# Editing a minibinder against an Actinomadura transcriptional regulator

The target is a winged helix-turn-helix transcriptional regulator from Actinomadura sp. NAK00032.

Target sequence: MTRGSPGSGSVTSTRNRPSITRTRTLTTPPLPRPCREPLYRQVAAEIERRIDEGVYQPGRCLPSSAALSDEFGVSRRTAVEALGVLREKGVVRGVVGRGTFVVDPAERPRTG

Starting binder: SGWRRRFIERLERYVRQAERALRRGDDRAFIRTYEDGMWTWWLYREADDDDDDDPPTPRDYRRIERLIRRLLRLLAEFERRRQ

A model of the two together, with the target as the first chain:
């Protein structure tokens, strides 16, 4: 079964008026022409999501940059750059020759 | 692409942070920042396969070499101060 596509949002329905407290933020000005988020930031965000969901556990090694490159279908450079972003955020920590490790949330700097 | 530029800029930030930590006498911060710089360099070397469309320029090599040399000098000074 190669059916992996999610069936999102296939229903179109006529809806009543929105709730009364709805303000017309309808006139939101057009966004500035957005830069596409660089691929390395997208990869970093996905890895962070997996860490938050427990796919990668604190104190454990992440897959190597080569393995991440292969899994995400991105260049090794993109995978390495994503790891760099995660390091700057304090989400991971690196050890030369050992790899990249998930930082325990209790040890992370405050982000708020 | 800007990949190499961003790597070099990240390495520069670590070098500056290590210099500041050394000037303050903050040994723990120095060690951590030095290790972050070396780890960043190690990852760059692992990712620099030369198989893609953006090989390093001679300027890039000189800049990286200067940054790594500076990290090594900072380590040497750190060790000398502890004598």
């Amino acid at each position: 079964m190669t059916r992996g596509s999610p069936g999102s949002g296939s229903v179109t329905s006529t809806r009543n008026r929105p709730s009364i407290t709805r303000t017309r933020t309808l006139t939101t000005p057009p966004l500035p022409r957005p830069c596409r988020e660089p691929l390395y930031r997208q990869v970093a965000a996905e890895i962070e999501r997996r860490i938050d969901e427990g796919v990668y556990q604190p104190g454990r090694c992440l897959p190597s940059s080569a393995a991440l490159s292969d899994e995400f279908g991105v260049s090794r450079r993109t995978a390495v750059e994503a790891l760099g972003v995660l390091r700057e955020k304090g989400v991971v920590r690196g050890v030369v020759g050992r790899g990249t490790f998930v930082v325990d949330p209790a040890e992370r700097p405050r982000t708020g | 692409s800007g990949w190499r530029r961003r790597f070099i800029e990240r390495l520069e930030r670590y070098v500056r942070q290590a210099e500041r930590a050394l000037r303050r006498g903050d040994d723990r911060a120095f060690i951590r920042t030095y290790e972050d710089g070396m780890w960043t360099w190690w990852l760059y070397r692992e990712a620099d396969d030369d198989d893609d469309d953006d090989p390093p320029t001679p300027r890039d090599y000189r800049r990286i070499e200067r940054l790594i040399r500076r990290l090594l000098r900072l380590l040497a000074e750190f060790e000398r101060r502890r004598q």

All structures and effects on binding described here are computed estimates, and none has been tested experimentally.

## Binder helices 1 and 2

The first variant combines Trp3 to Asn, Trp42 to Phe and Glu46 to Gln, and is predicted to be strongly deleterious. It cannot be placed reliably on the target. In the starting design, Trp3 lies against target Arg77 and Glu81, Trp42 covers target Val96, Gly97 and Gly99, and Glu46 hydrogen-bonds to the target's Arg76 backbone. Shrinking both tryptophans may remove too much contact surface.

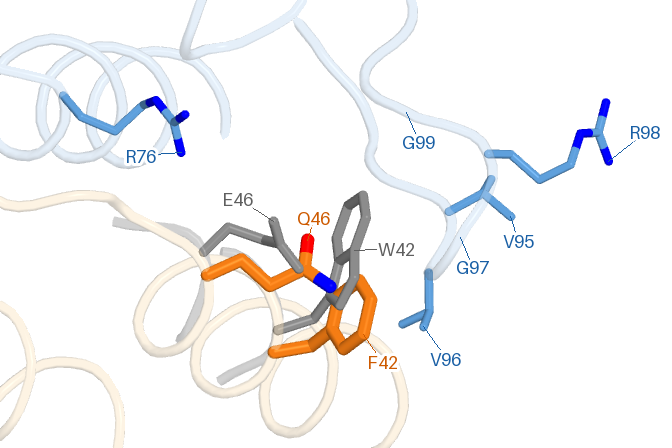
Trp42 to Phe and Glu46 to Gln, overlaid on the earlier pose near target Arg76 and Val96, with old side chains gray, new ones orange and target residues blue. Only one of the repeated predictions is pictured each time, with dashes for its possible hydrogen bonds; a bond that most other predictions lack is treated as absent in the text.

With Arg10 to Tyr, Arg13 to Leu and Glu46 to Gln, the binder scores below the starting design. Its position becomes uncertain. Both arginines originally form salt bridges with target Glu88, which uncharged replacements cannot do, though the third edit may also contribute.

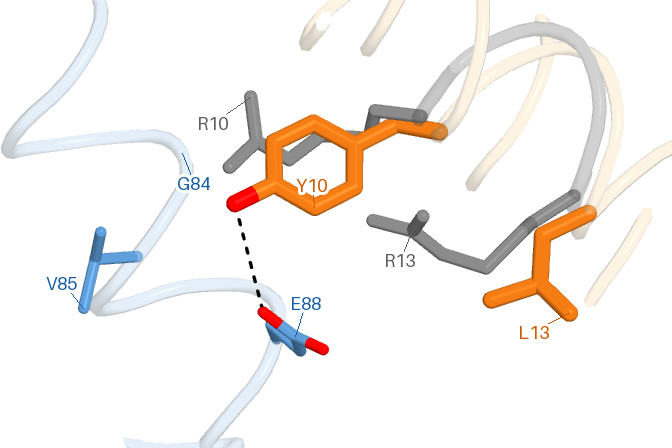
Arg10 to Tyr and Arg13 to Leu beside target Gly84, Val85 and Glu88.

Trp3 to Leu, Arg6 to Glu and Glu46 to Asn are together predicted to be deleterious. No dependable complex emerges. Arg6 originally rests on target Tyr40 and pairs with target Glu81, so a glutamate here could turn attraction into repulsion.

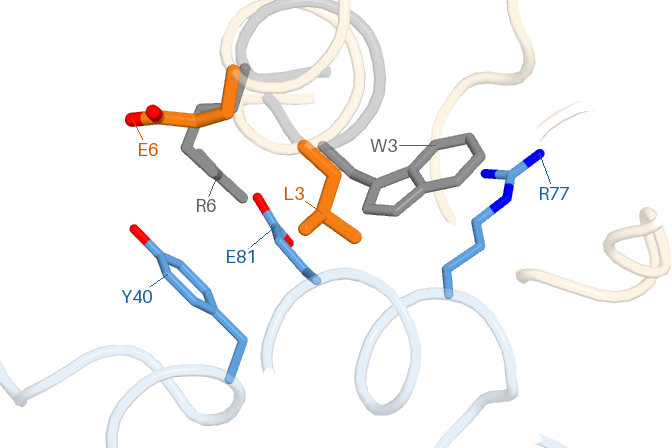
Trp3 to Leu and Arg6 to Glu, overlaid on the earlier pose near target Tyr40, Arg77 and Glu81.

Pairing Trp42 to Val with Ala47 to Lys scores far below the starting design. The binding geometry is unresolved. Ala47 sits against target Arg76, Arg77 and Val80, where a long, positive lysine probably suits neither the space nor the charge. Valine also offers the target's Val96 less surface than tryptophan does.

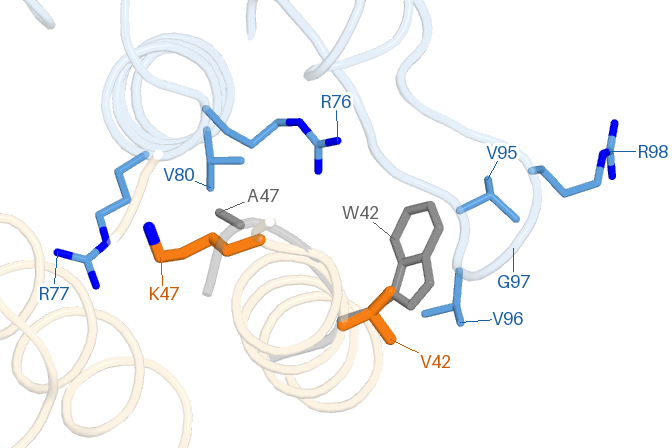
Trp42 to Val and Ala47 to Lys, overlaid on the earlier pose near target Arg76, Arg77, Val80 and Val96.

A variant carrying Arg6 to Tyr and Ala47 to Gly is predicted to be deleterious. Its placement is also unreliable. Tyrosine cannot keep the salt bridge to target Glu81, while glycine removes a packing methyl group and may loosen helix 2.

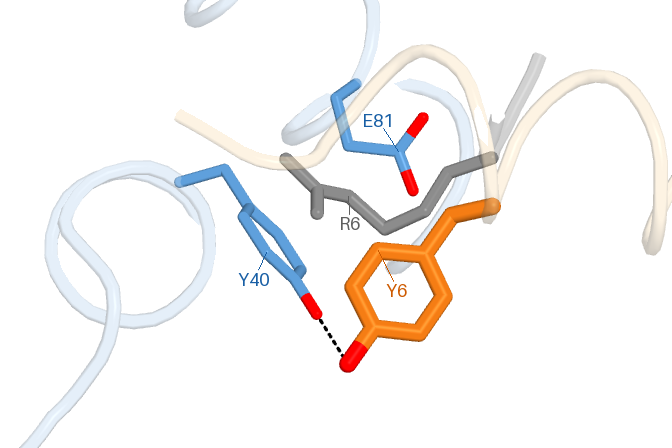
Arg6 to Tyr beside target Tyr40 and Glu81.

## Around the target's strands and Arg77

Trp39 to Val alone is predicted to be beneficial, and this variant becomes the best design so far. The tryptophan touches target Leu83, Arg87, Gly94 and Thr100; the valine keeps Arg87 and Gly94 and trades the others for Val95 and Val96. Binder Thr40 gains a hydrogen bond to target Arg87, while binder Asp36 loses its salt bridge there. The smaller side chain may let helix 2 settle better against the strand.

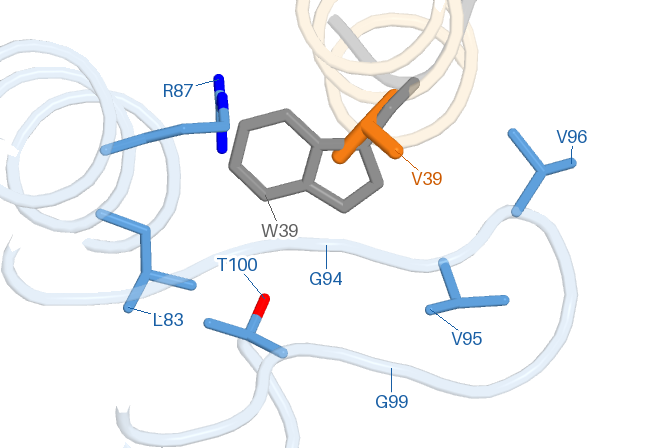
Trp39 to Val among target Leu83, Arg87, Gly94, Val95, Val96 and Thr100.

Adding Arg4 to Lys and Asp52 to Leu gives a variant that scores far below the best design so far. It has no well-defined position on the target. Lysine keeps the positive charge near target Arg77, and leucine removes a potentially compensating negative one. Asp52 only grazes that arginine, however, so the contacts do not explain so large a drop.

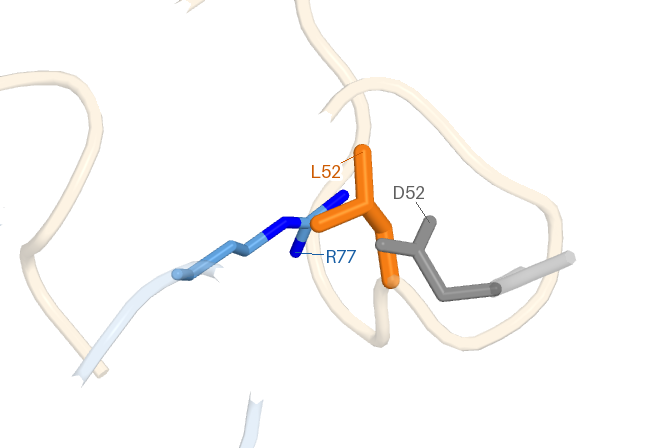
Asp52 to Leu, overlaid on the earlier pose near target Arg77.

The combination of Trp42 to Val, Leu43 to Tyr and Asp50 to Glu is predicted to be neutral, and is not kept. Val42 retains target Val96 but loses Gly97 and Gly99. Tyr43 leaves target Val80 to lie against Arg87 and hydrogen-bond to Thr100. Glu50 still touches target Arg76, without the aspartate's salt bridge. Gains and losses may cancel, and Trp42 appears replaceable in this setting.

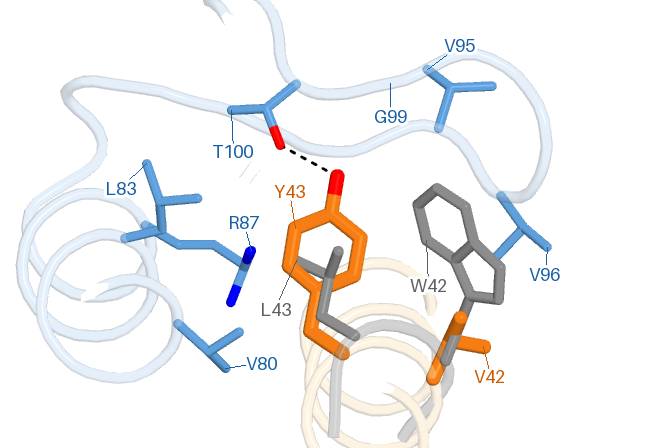
Trp42 to Val and Leu43 to Tyr near target Val80, Arg87, Val96 and Thr100.

## Around target Arg87 and Glu88, and outside the interface

On its own, Arg10 to Trp scores below the best design so far. Tryptophan keeps the packing against target Gly84 and Glu88 but gives up the Glu88 salt bridge. Binder Tyr14 gains hydrogen bonds to target Arg87 and Glu88, and binder Asp52 settles against target Arg77, apparently without making up the difference in this pose.

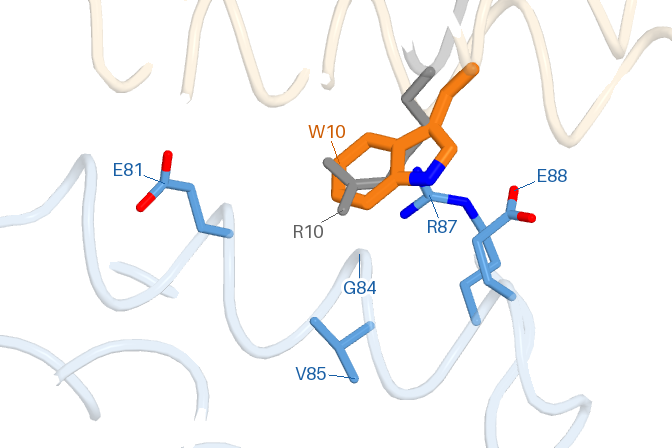
Arg10 to Trp near target Glu81, Gly84, Val85, Arg87 and Glu88.

Asp36 to Asn is predicted to be deleterious. The asparagine stays against target Arg87 and adds a hydrogen bond to the target's Gly94 backbone. The contacts alone do not account for the decline, although losing a negative charge near Arg87 may matter here.

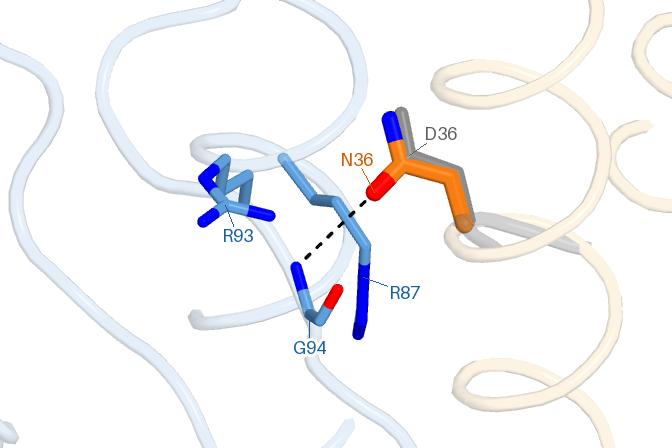
Asp36 to Asn near target Arg87, Arg93 and Gly94, with the old binder overlaid on the new pose.

Asp60 to Glu, in helix 3, scores level with the best design so far and is set aside. Neither side chain makes lasting contact with the target, and the charge is unchanged.

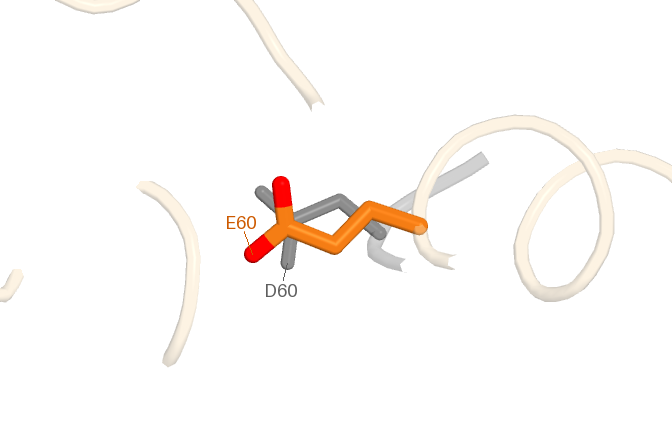
Asp60 to Glu, with no target residue close enough to draw.

Together, Arg32 to Lys, Thr40 to Ile and Asp50 to Phe are predicted to be strongly deleterious. The model finds no convincing complex. Lysine leaves a positive charge near target Arg93, isoleucine cannot make the threonine's hydrogen bond to target Arg87, and phenylalanine cannot pair with target Arg76. Either lost polar interaction could contribute.

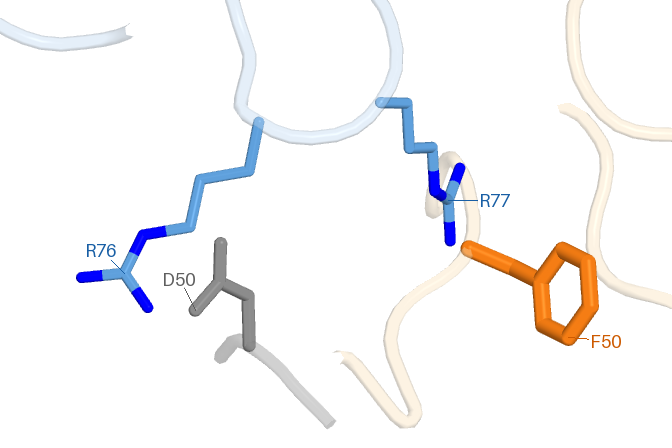
Asp50 to Phe, overlaid on the earlier pose near target Arg76 and Arg77.

A variant with Arg10 to Trp, Asp53 to Glu and Thr57 to Ser scores far above the best design so far, and takes its place. In place of the arginine's salt bridge, Trp10 hydrogen-bonds to target Glu88, and it spreads across Glu81, Gly84 and Val85. Binder Glu35 now packs against target Val96 and bonds to its backbone, and binder Asp36 bonds to the target's Gly94 backbone. Meanwhile, binder Val39 leaves target Arg87, and binder Trp42 leaves target Val96 and Gly97.

Since Trp10 alone is unfavorable, the benefit appears to depend on the combination. Positions 53 and 57 lie in a binder loop and make no stable target contact before or after, so their role is unexplained.

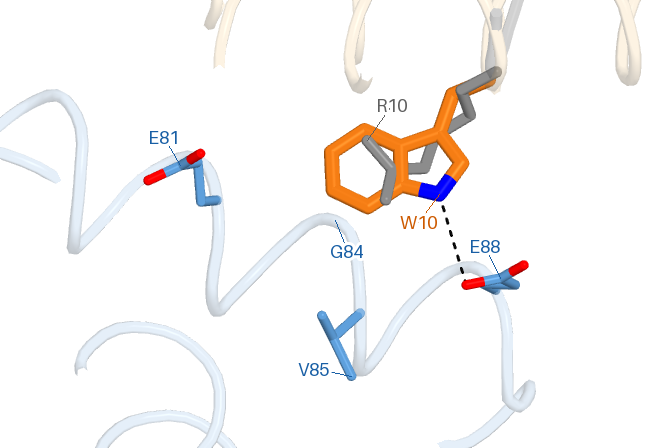
Arg10 to Trp beside target Glu81, Gly84, Val85 and Glu88.

## Along binder helix 2

Tyr14 to Leu, Glu35 to Tyr and Thr40 to Asp are jointly predicted to be strongly deleterious. The binder's placement becomes doubtful. Before the edits, Tyr14 and Thr40 hydrogen-bond to target Arg87, while Glu35 pairs with target Arg93 and bonds to the Val96 backbone. Disrupting this network probably costs more than an aspartate near Arg87 can return.

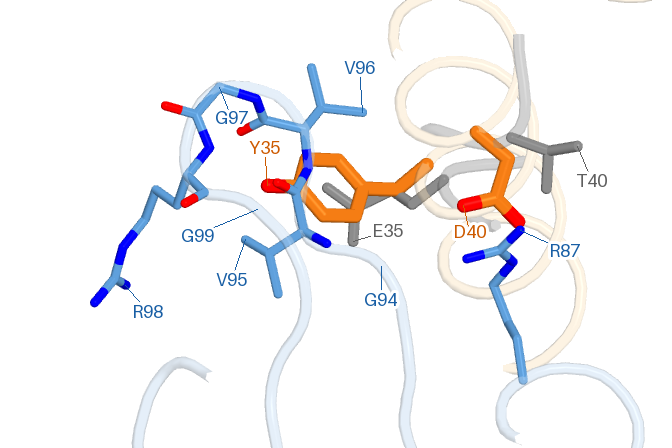
Glu35 to Tyr and Thr40 to Asp, overlaid on the earlier pose near target Arg87 and Val96.

With Glu46 to Leu, Ala47 to Ile and Asp50 to Glu, the variant scores far below the best design so far. No trustworthy arrangement is found. Leucine cannot keep the glutamate's hydrogen bond to target Ser65, and isoleucine may crowd target Arg76, Arg77 and Val80. Glu50, next to target Arg76, is a less likely cause, having appeared in a neutral variant.

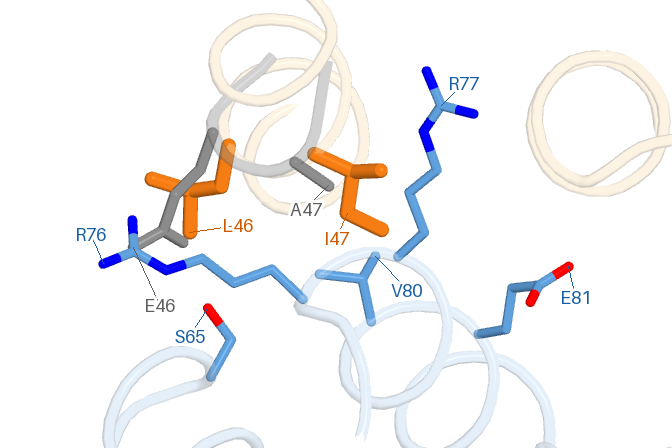
Ala47 to Ile and Glu46 to Leu, overlaid on the earlier pose near target Ser65, Arg76, Arg77 and Val80.

Arg32 to Val with Asp36 to Asn is predicted to be beneficial, and both edits are kept. Val32 gives up a salt bridge to target Glu107 but packs against target Arg93, where the arginine placed a like charge. Asn36 keeps the aspartate's contacts with target Arg87 and the Gly94 backbone, and also reaches Arg93. Elsewhere, binder Trp10 adds packing against target Glu88, binder Asp51 pairs with target Arg77, and binder Asp50 loses packing against target Arg76. Relief of repulsion is a plausible cause, since Asn36 alone is unfavorable in an earlier design, but Val32 is never tried separately.

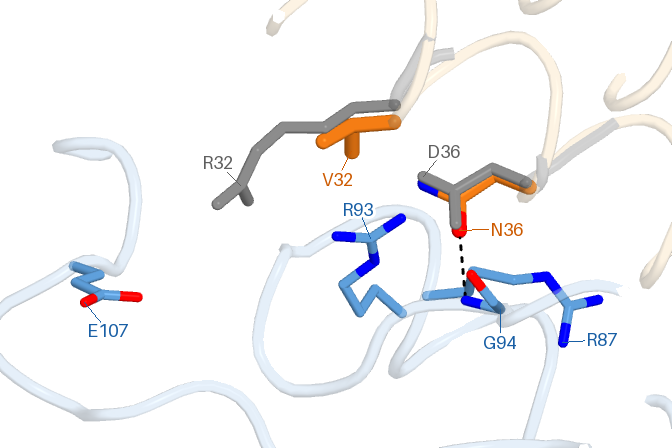
Asp36 to Asn and Arg32 to Val near target Arg87, Arg93, Gly94 and Glu107.

## The complete interface

This variant is the best overall, scoring far above the start with a confidently modeled interface. It carries Trp10, Val32, Asn36, Val39, Glu53 and Ser57.

Final binder: SGWRRRFIEWLERYVRQAERALRRGDDRAFIVTYENGMVTWWLYREADDDDDEDPPSPRDYRRIERLIRRLLRLLAEFERRRQ

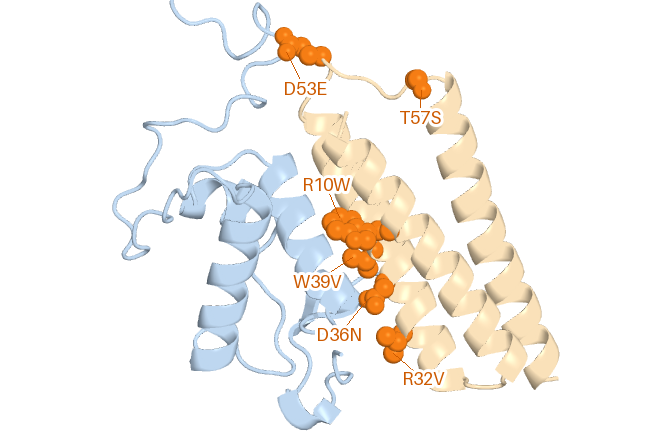
The final complex, with the target pale blue, the binder pale orange and side chains that differ from the start as orange spheres.

Against the target helix running from Arg76 to Glu88, the predictions favor aromatic surface flanked by complementary charges. Binder Trp3 covers target Arg77 and Glu81, and binder Arg6 and Arg13 pair with target Glu81 and Glu88. Trp10 lies over target Gly84, but is favored only alongside the loop edits. Binder Leu43 and the small Ala47 meet target Val80, while the acidic Asp50 and Asp51 face target Arg76 and Arg77.

Along the target's Arg93 to Val96, the predictions favor compact hydrophobic side chains at binder position 39, the only benefit traced to a single edit, and probably at 32. Binder Met38 adds packing against target Val96. Polar side chains supply the hydrogen bonds: binder Glu35 and Asn36 to the target backbone, Thr40 to target Arg87 and Glu46 to target Ser65.

The predictions argue against bulk at binder position 47, positive charge facing the target's arginines, and removing several polar partners at once. These cautions rest on combined edits, so the cost of each individual change remains uncertain.